# Fitting a nanobody to a Veg family protein

An exposed strand edge beside a helix poses a mixed chemical problem: a binder has to pair with backbone groups, cover hydrophobic side chains and satisfy the polar ones nearby. The target here was such a site on a Veg family protein from Bacillota. All structures and binding outcomes below were computed, and none was measured in an assay.

Target sequence: MQENNLIQAIRSEVEQNIGRTVVVRADKGRKRIVTKEGVIENAFDDVFTVRISNSFDMERTVSYTYTDVLTSTVKLTVY

Starting nanobody: EVQLVESGGGVVQPGGSLRLSCAASGFTFSSYRMSWVRQAPGKGPEWVSSISFSGGIIYYADSVKGRFTISRDNSKNTLYLQMNSLRPEDTALYYCAREIPYSSIYYAKSSQGTLVTVSS

Backbone model:
């Protein structure tokens, strides 16, 4: 099950960066690139979460799949 | 036999751009986290950037954030470094490295590296 091994490798790398500031670049298709800055909060079996603050002092949690990281649909730049 | 061959270095003016390439052979490139390292004249090696095996997780040294972009193309066994807004302090020999999972940063020895010179 090579795909499962690759997902676990990505999960492990995300887990190592819990608490770090990250810029998340998500390719939404049609040349739409959405970039958000936050902190890696938790890593779960299939998804991880990033806590994002907006300019109105509102914090929210956004989840991303490890599959999207594997395919580079989502790219994480860790600070 | 593991081989890493860097190219794309040269002489540029401050504010200029260069794109470095690292061609890999002799190992399964897509299974390894890769990095760029530089060594300025008279100094020790300095880590620049790392990229996960799939390209989805990226790291930069503070000195290059916002100016350099690491990428990889696993179908071509090639690692890239796009360097923009170059400064004289970016002058160094640049080489790519394969990272080893159970250790701190280790460098796969490159035979040459590629020289980047930023000068007026």
């Amino acid at each position: 099950m090579q795909e499962n091994n690759l997902i676990q490798a990505i999960r492990s790398e995300v887990e190592q960066n819990i608490g770090r500031t990250v810029v998340v670049r998500a390719d939404k298709g049609r040349k739409r690139i959405v970039t958000k800055e936050g902190v890696i909060e938790n890593a779960f079996d299939d998804v991880f979460t990033v806590r994002i603050s907006n300019s109105f002092d509102m914090e929210r949690t956004v989840s991303y799949t490890y599959t999207d990281v594997l395919t580079s649909t989502v790219k994480l730049t860790v600070y | 036999e593991v081989q890493l061959v860097e190219s794309g270095g040269g002489v540029v003016q401050p504010g200029g751009s260069l794109r470095l390439s690292c061609a890999a052979s002799g190992f399964t490139f897509s299974s390894y986290r890769m990095s760029w390292v530089r060594q300025a004249p008279g100094k020790g090696p300095e880590w620049v950037s790392s990229i996960s095996f799939s390209g989805g997780i990226i790291y930069y040294a503070d000195s290059v954030k916002g100016r350099f972009t690491i990428s990889r193309d696993n179908s071509k066994n090639t690692l890239y470094l796009q360097m923009n807004s170059l400064r004289p302090e970016d002058t160094a020999l640049y080489y790519c490295a394969r990272e080893i999972p159970y250790s701190s940063i280790y460098y796969a020895k490159s035979s040459q590296g590629t020289l980047v010179t930023v000068s007026s």

Numbering runs sequentially along each chain and follows no antibody scheme. Each mutant was built on the best design so far and compared with it.

## 1. S54D

Binder Ser54 rested against target Leu70 and made a backbone hydrogen bond to Ser72. It was changed to aspartate, and the predicted outcome for binding was a steep decline. No reliable pose emerged. A negative charge may have been poorly suited to the nearby backbone carbonyls and hydrophobic side chains.

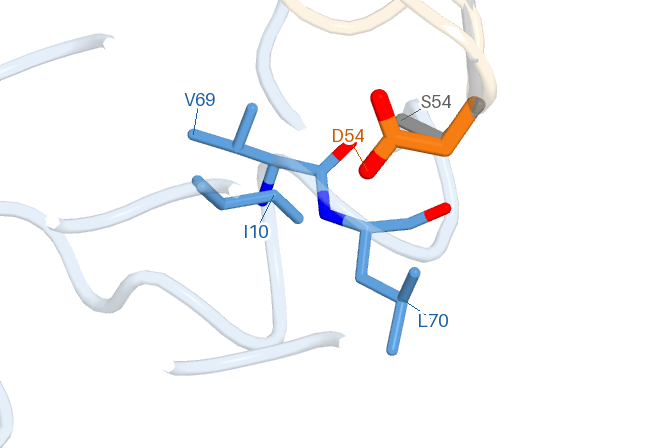
S54D overlaid on the earlier pose, with the old side chain gray, the new one orange and target Ile10, Val69 and Leu70 blue. Each close-up shows one of several predicted models, with close polar atoms joined by dashes; the discussion ignores those that don't recur across predictions.

## 2. G56D

Binder Gly56 paired its backbone with that of target Leu76. Carrying G56D, the nanobody was predicted to bind far worse than the best design so far. It could not be placed with confidence, perhaps because a larger, charged residue disturbed the strand pairing.

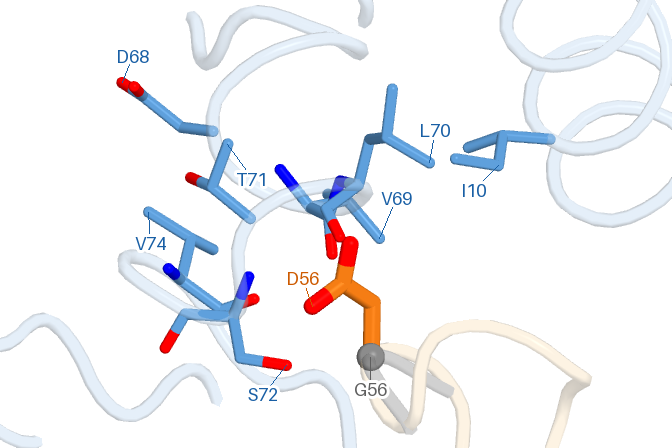
G56D overlaid on the earlier pose, with target Ile10, Val69, Leu70, Ser72 and Val74.

## 3. S54N

Asparagine replaced binder Ser54, the neighbor of target Leu70 and Ser72. Against the target, this mutant performed better in the prediction and became the best design so far. Asn54 hydrogen-bonded to the backbone of target Val69 and Leu70. Its amide can donate hydrogen bonds where the similarly sized aspartate cannot, which probably explains their opposite results.

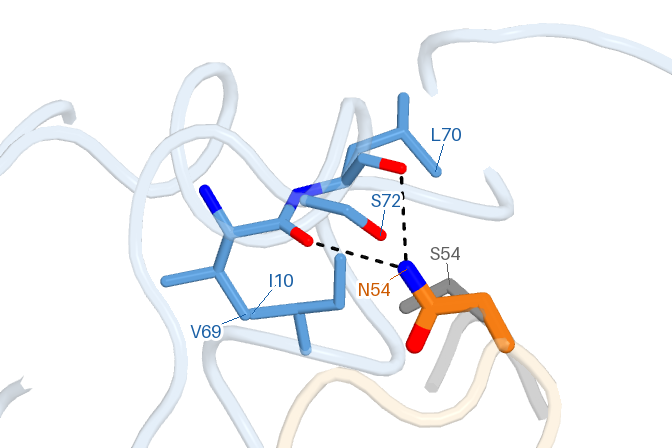
S54N with target Ile10, Val69, Leu70 and Ser72.

## 4. G56A+Y102P

Binder Gly56 bonded to the backbone of target Leu76, while binder Tyr102 had no lasting contact. With alanine and proline in their respective places, predicted binding improved, and both changes were carried forward. Ala56 kept the backbone bond and added packing against target Val69, whereas Pro102 made no steady contact. The added methyl group was a plausible cause, but neither change was tested alone.

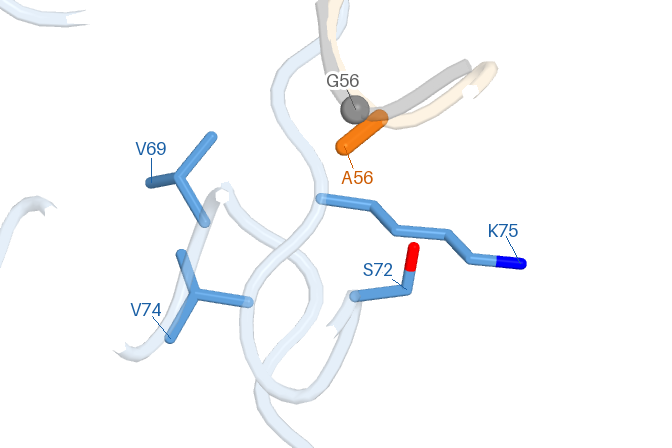
G56A with target Val69, Ser72, Val74 and Lys75.

## 5. I57V+I58W

Binder Ile57 lay against target Glu13, Val69 and Leu76, and binder Ile58 paired with the backbone of Leu76 and Val78. Carrying I57V+I58W, the nanobody was expected to bind much worse. No dependable complex was found. Lost packing at position 57, added bulk at 58, or both could have been responsible.

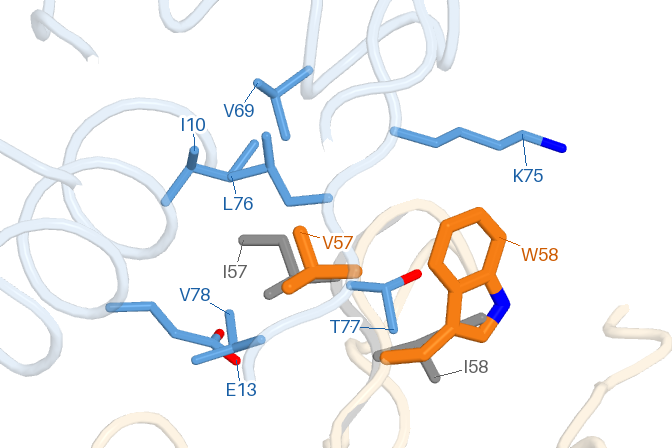
I57V+I58W overlaid on the earlier pose, with target Glu13, Val69, Leu76, Thr77 and Val78.

## 6. Y59N

Binder Tyr59 hydrogen-bonded to target Glu13 and Asn17 and packed against both, as well as Val78. The Y59N mutant performed worse in the model than the best design so far. Asn59 kept only a hydrogen bond to Asn17, although binder Ala56 gained contact with target Lys75. The shorter side chain apparently could not replace the ring's reach and packing.

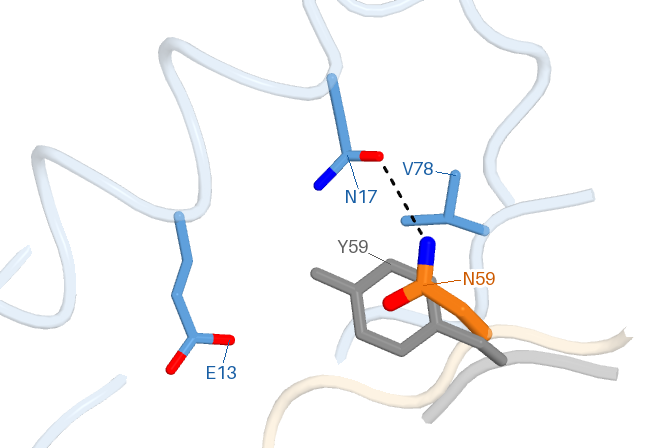
Y59N with target Glu13, Asn17 and Val78.

## 7. Y59P

Binder Tyr59, which spanned target Glu13, Asn17 and Val78, was changed to proline. The computed outcome was a large decline in binding. Pro59 touched only Val78. Binder Arg33 gained packing against target Glu13, and binder Tyr60 gained backbone hydrogen bonds with target Arg20 and Val78, but these seemingly did not offset the loss of the ring and hydroxyl.

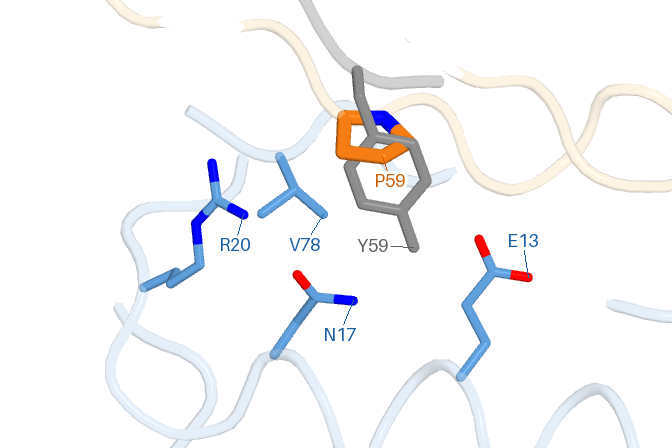
Y59P with target Glu13, Asn17, Arg20 and Val78.

## 8. R33I+Y59E

Binder Arg33 formed a salt bridge with target Glu13, and binder Tyr59 engaged Glu13, Asn17 and Val78. With R33I+Y59E, the nanobody was predicted to bind far worse. Its placement was uncertain. Removing a positive charge and adding a negative one near Glu13 may have turned attraction into repulsion, though the two effects were not separated.

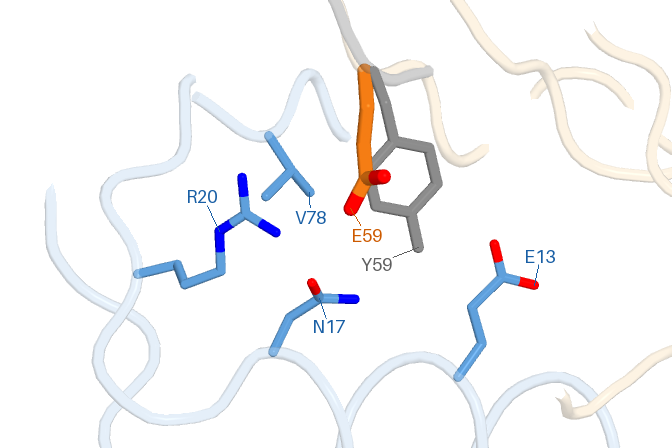
Y59E overlaid on the earlier pose, with target Glu13, Asn17, Arg20 and Val78.

## 9. I58L

Binder Ile58 held target Leu76 and Val78 through backbone hydrogen bonds. The I58L mutant performed better in the prediction and became the best design so far. Leu58 preserved those bonds and packed against target Thr77, a contact that Ile58 had shown in the starting design but no longer made. Leucine branches farther from the backbone, which may have suited this surface better.

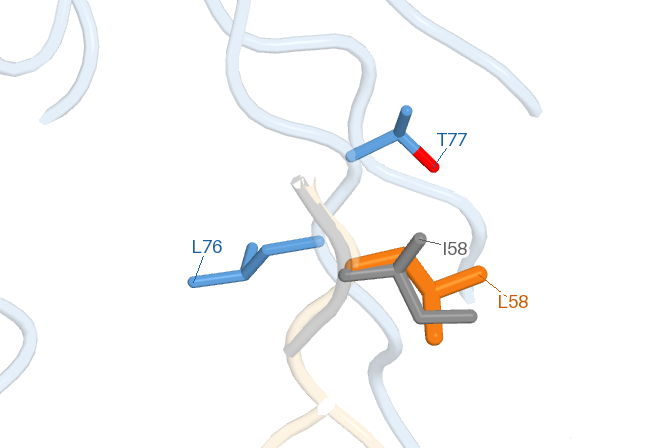
I58L with target Leu76 and Thr77.

## 10. G55D+Y59N

Binder Gly55 only grazed target Lys75, while binder Tyr59 contacted Glu13, Asn17 and Val78. After the changes G55D+Y59N, modelled binding fell sharply. Asp55 brushed target Ser72 and Lys75, and Asn59 bonded to Asn17 and Arg20 and touched Val78. Binder Arg33 added packing against Glu13, and binder Tyr60 a backbone bond with Val78. The drop exceeded that of Y59N alone, suggesting a cost from Asp55, although the parent designs also differed at position 58.

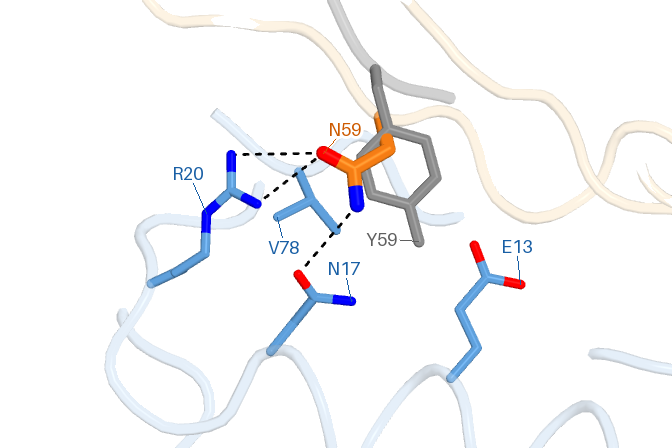
Y59N with target Glu13, Asn17, Arg20 and Val78.

## 11. S52H+Y59L

Binder Ser52 scarcely reached target Glu13, whereas binder Tyr59 hydrogen-bonded to both Glu13 and Asn17. Carrying S52H+Y59L, the nanobody was expected to bind much worse. His52 bonded to and packed against Glu13, and Leu59 touched Glu13 and Val78 without hydrogen bonds. Binder Ala56 gained contact with target Lys75, and binder Tyr60 a backbone bond with Val78. Losing the tyrosine hydroxyl may have outweighed these gains, but harm from histidine could not be excluded.

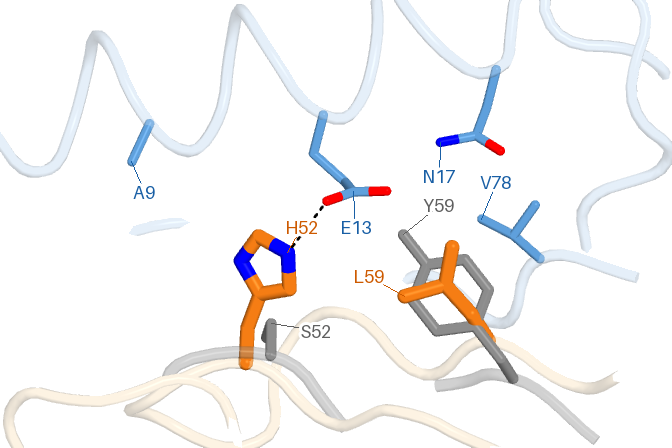
S52H+Y59L with target Ala9, Glu13, Asn17 and Val78.

## 12. I57Y

Binder Ile57 sat among target Glu13, Val69 and Leu76. Against the target, the I57Y mutant performed far worse in the calculation. No convincing pose resulted, and the likely reason was that the aromatic ring overfilled a space suited to isoleucine.

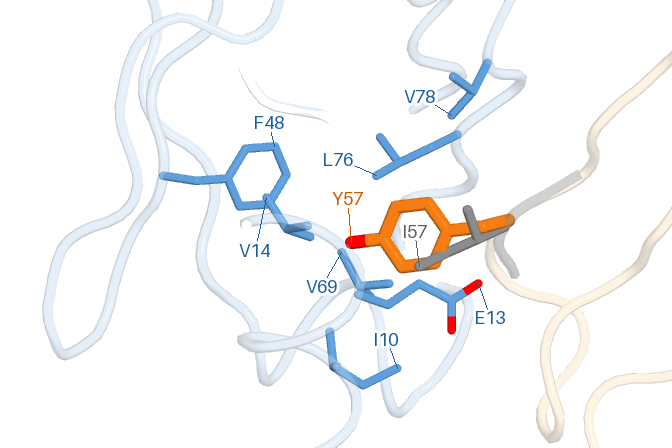
I57Y overlaid on the earlier pose, with target Ile10, Glu13, Val14, Phe48, Val69, Leu76 and Val78.

## 13. N54Y+L58Y

Binder Asn54 bonded to the backbone of target Val69 and Leu70, and binder Leu58 lay along Leu76, Thr77 and Val78. Both became tyrosine, and predicted binding declined greatly. Tyr54 traded the bonds to target backbone for packing against Ile10 and Val69 and a hydrogen bond to Glu13. Tyr58 kept the strand pairing and touched target Lys75 and Thr77. Binder Phe53 left target Ile10 and Leu70 and gained Ala9, while binder Tyr59 lost its packing against Glu13. One or both rings may have displaced their neighbors.

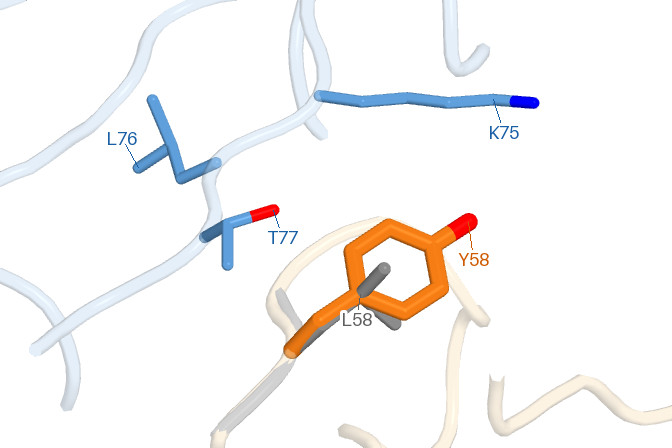
L58Y with target Lys75, Leu76 and Thr77.

## 14. L58W

Binder Leu58 rested on target Thr77 and paired with Leu76 and Val78. With L58W alone, the nanobody was predicted to bind far worse. Trp58 retained these contacts and reached target Lys75, while binder Tyr59 lost its packing against Asn17. The contacts hardly explained so large a drop, although every mutant with an aromatic residue here fared poorly.

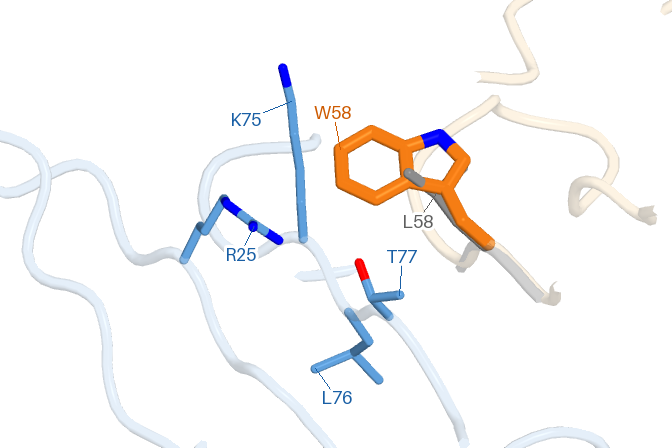
L58W with target Arg25, Lys75, Leu76 and Thr77.

## 15. R33H+L58I

Binder Arg33 supplied the salt bridge to target Glu13, and binder Leu58 paired with the target strand and touched Thr77. The R33H+L58I mutant performed much worse in the model. It had no trustworthy pose. Earlier designs had docked with Ile58, so the shorter, mostly neutral histidine was the likelier cause, but it was not tested alone.

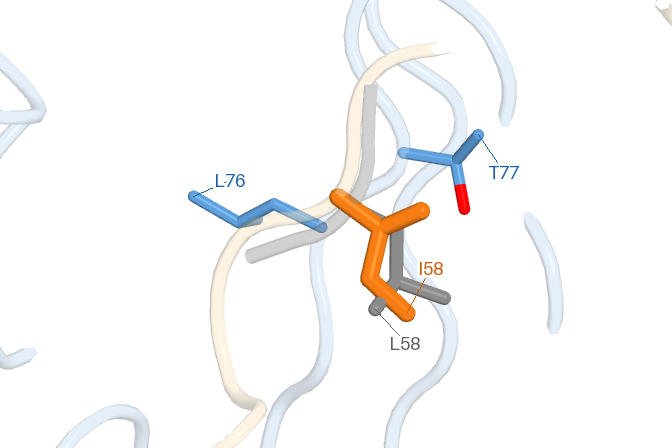
L58I overlaid on the earlier pose, with target Leu76 and Thr77.

## 16. G55S

Binder Gly55, in faint contact with target Lys75, was changed to serine. The predicted outcome for binding was a decline. Ser55 made the same faint contact, so the contacts offered no explanation. The loop may need a backbone shape that glycine adopts more easily than serine or aspartate.

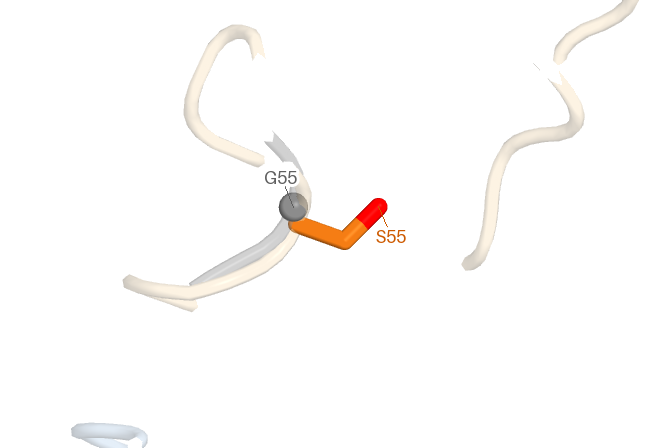
G55S, with no target residue near enough to be drawn.

## 17. Y107F

Binder Tyr107 had no persistent contact with the target. Carrying Y107F, the nanobody was expected to bind about as well as the best design so far, and the change was not kept. Phe107 also lacked steady contacts, suggesting that the hydroxyl mattered little to this interface.

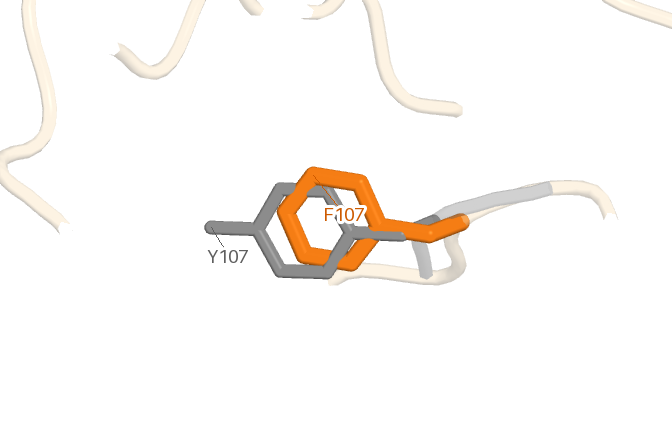
Y107F, with no target residue near enough to be drawn.

## 18. A56Y

Binder Ala56 touched target Val69 and paired with the backbone of Leu76. The A56Y mutant performed far worse in the prediction. Tyr56 kept the backbone bond but lay against target Ser72 and Lys75 instead of Val69. The ring was probably too large for the space that the methyl group had occupied.

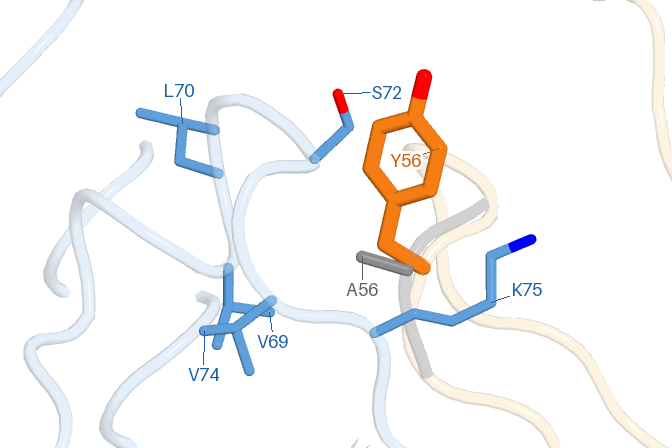
A56Y with target Val69, Leu70, Ser72, Val74 and Lys75.

## What this target wants from a binder

The best design overall was mutant 9, carrying S54N+G56A+I58L+Y102P. It was predicted to bind far better than the starting nanobody, and its interface was modelled with confidence.

Final sequence: EVQLVESGGGVVQPGGSLRLSCAASGFTFSSYRMSWVRQAPGKGPEWVSSISFNGAILYYADSVKGRFTISRDNSKNTLYLQMNSLRPEDTALYYCAREIPPSSIYYAKSSQGTLVTVSS

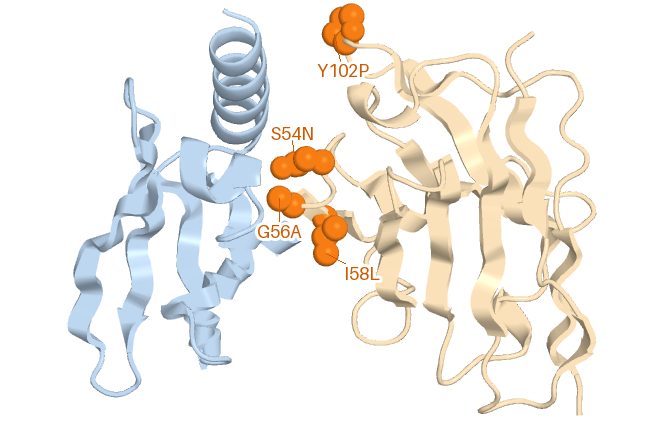
The final complex, with the target pale blue, the binder pale orange and the side chains that differ from the start as orange spheres.

The predictions favored a binder whose positions 56 and 58 pair with the backbone of target Leu76 and Val78. Modest aliphatic side chains suited this stretch: Ala56 against target Val69 (introduced together with Pro102), Ile57 among Glu13, Val69 and Leu76, and Leu58 on Thr77. Just before it, Phe53 covered target Leu6, Ile10 and Leu70, the neutral amide of Asn54 bonded to target backbone, and glycine was preferred at 55.

On the polar side, the favored design met target Glu13 with the positive charge of Arg33, and met both Glu13 and Asn17 with the ring and hydroxyl of Tyr59. Binder Tyr60 and Lys65 added packing against target Thr77 and Tyr79, but were never varied.

The predictions disfavored aspartate at 54 or 56, aromatic bulk at 56 through 58, and every mutant that replaced Gly55, Tyr59 or Arg33, although Arg33 was only ever changed alongside another residue.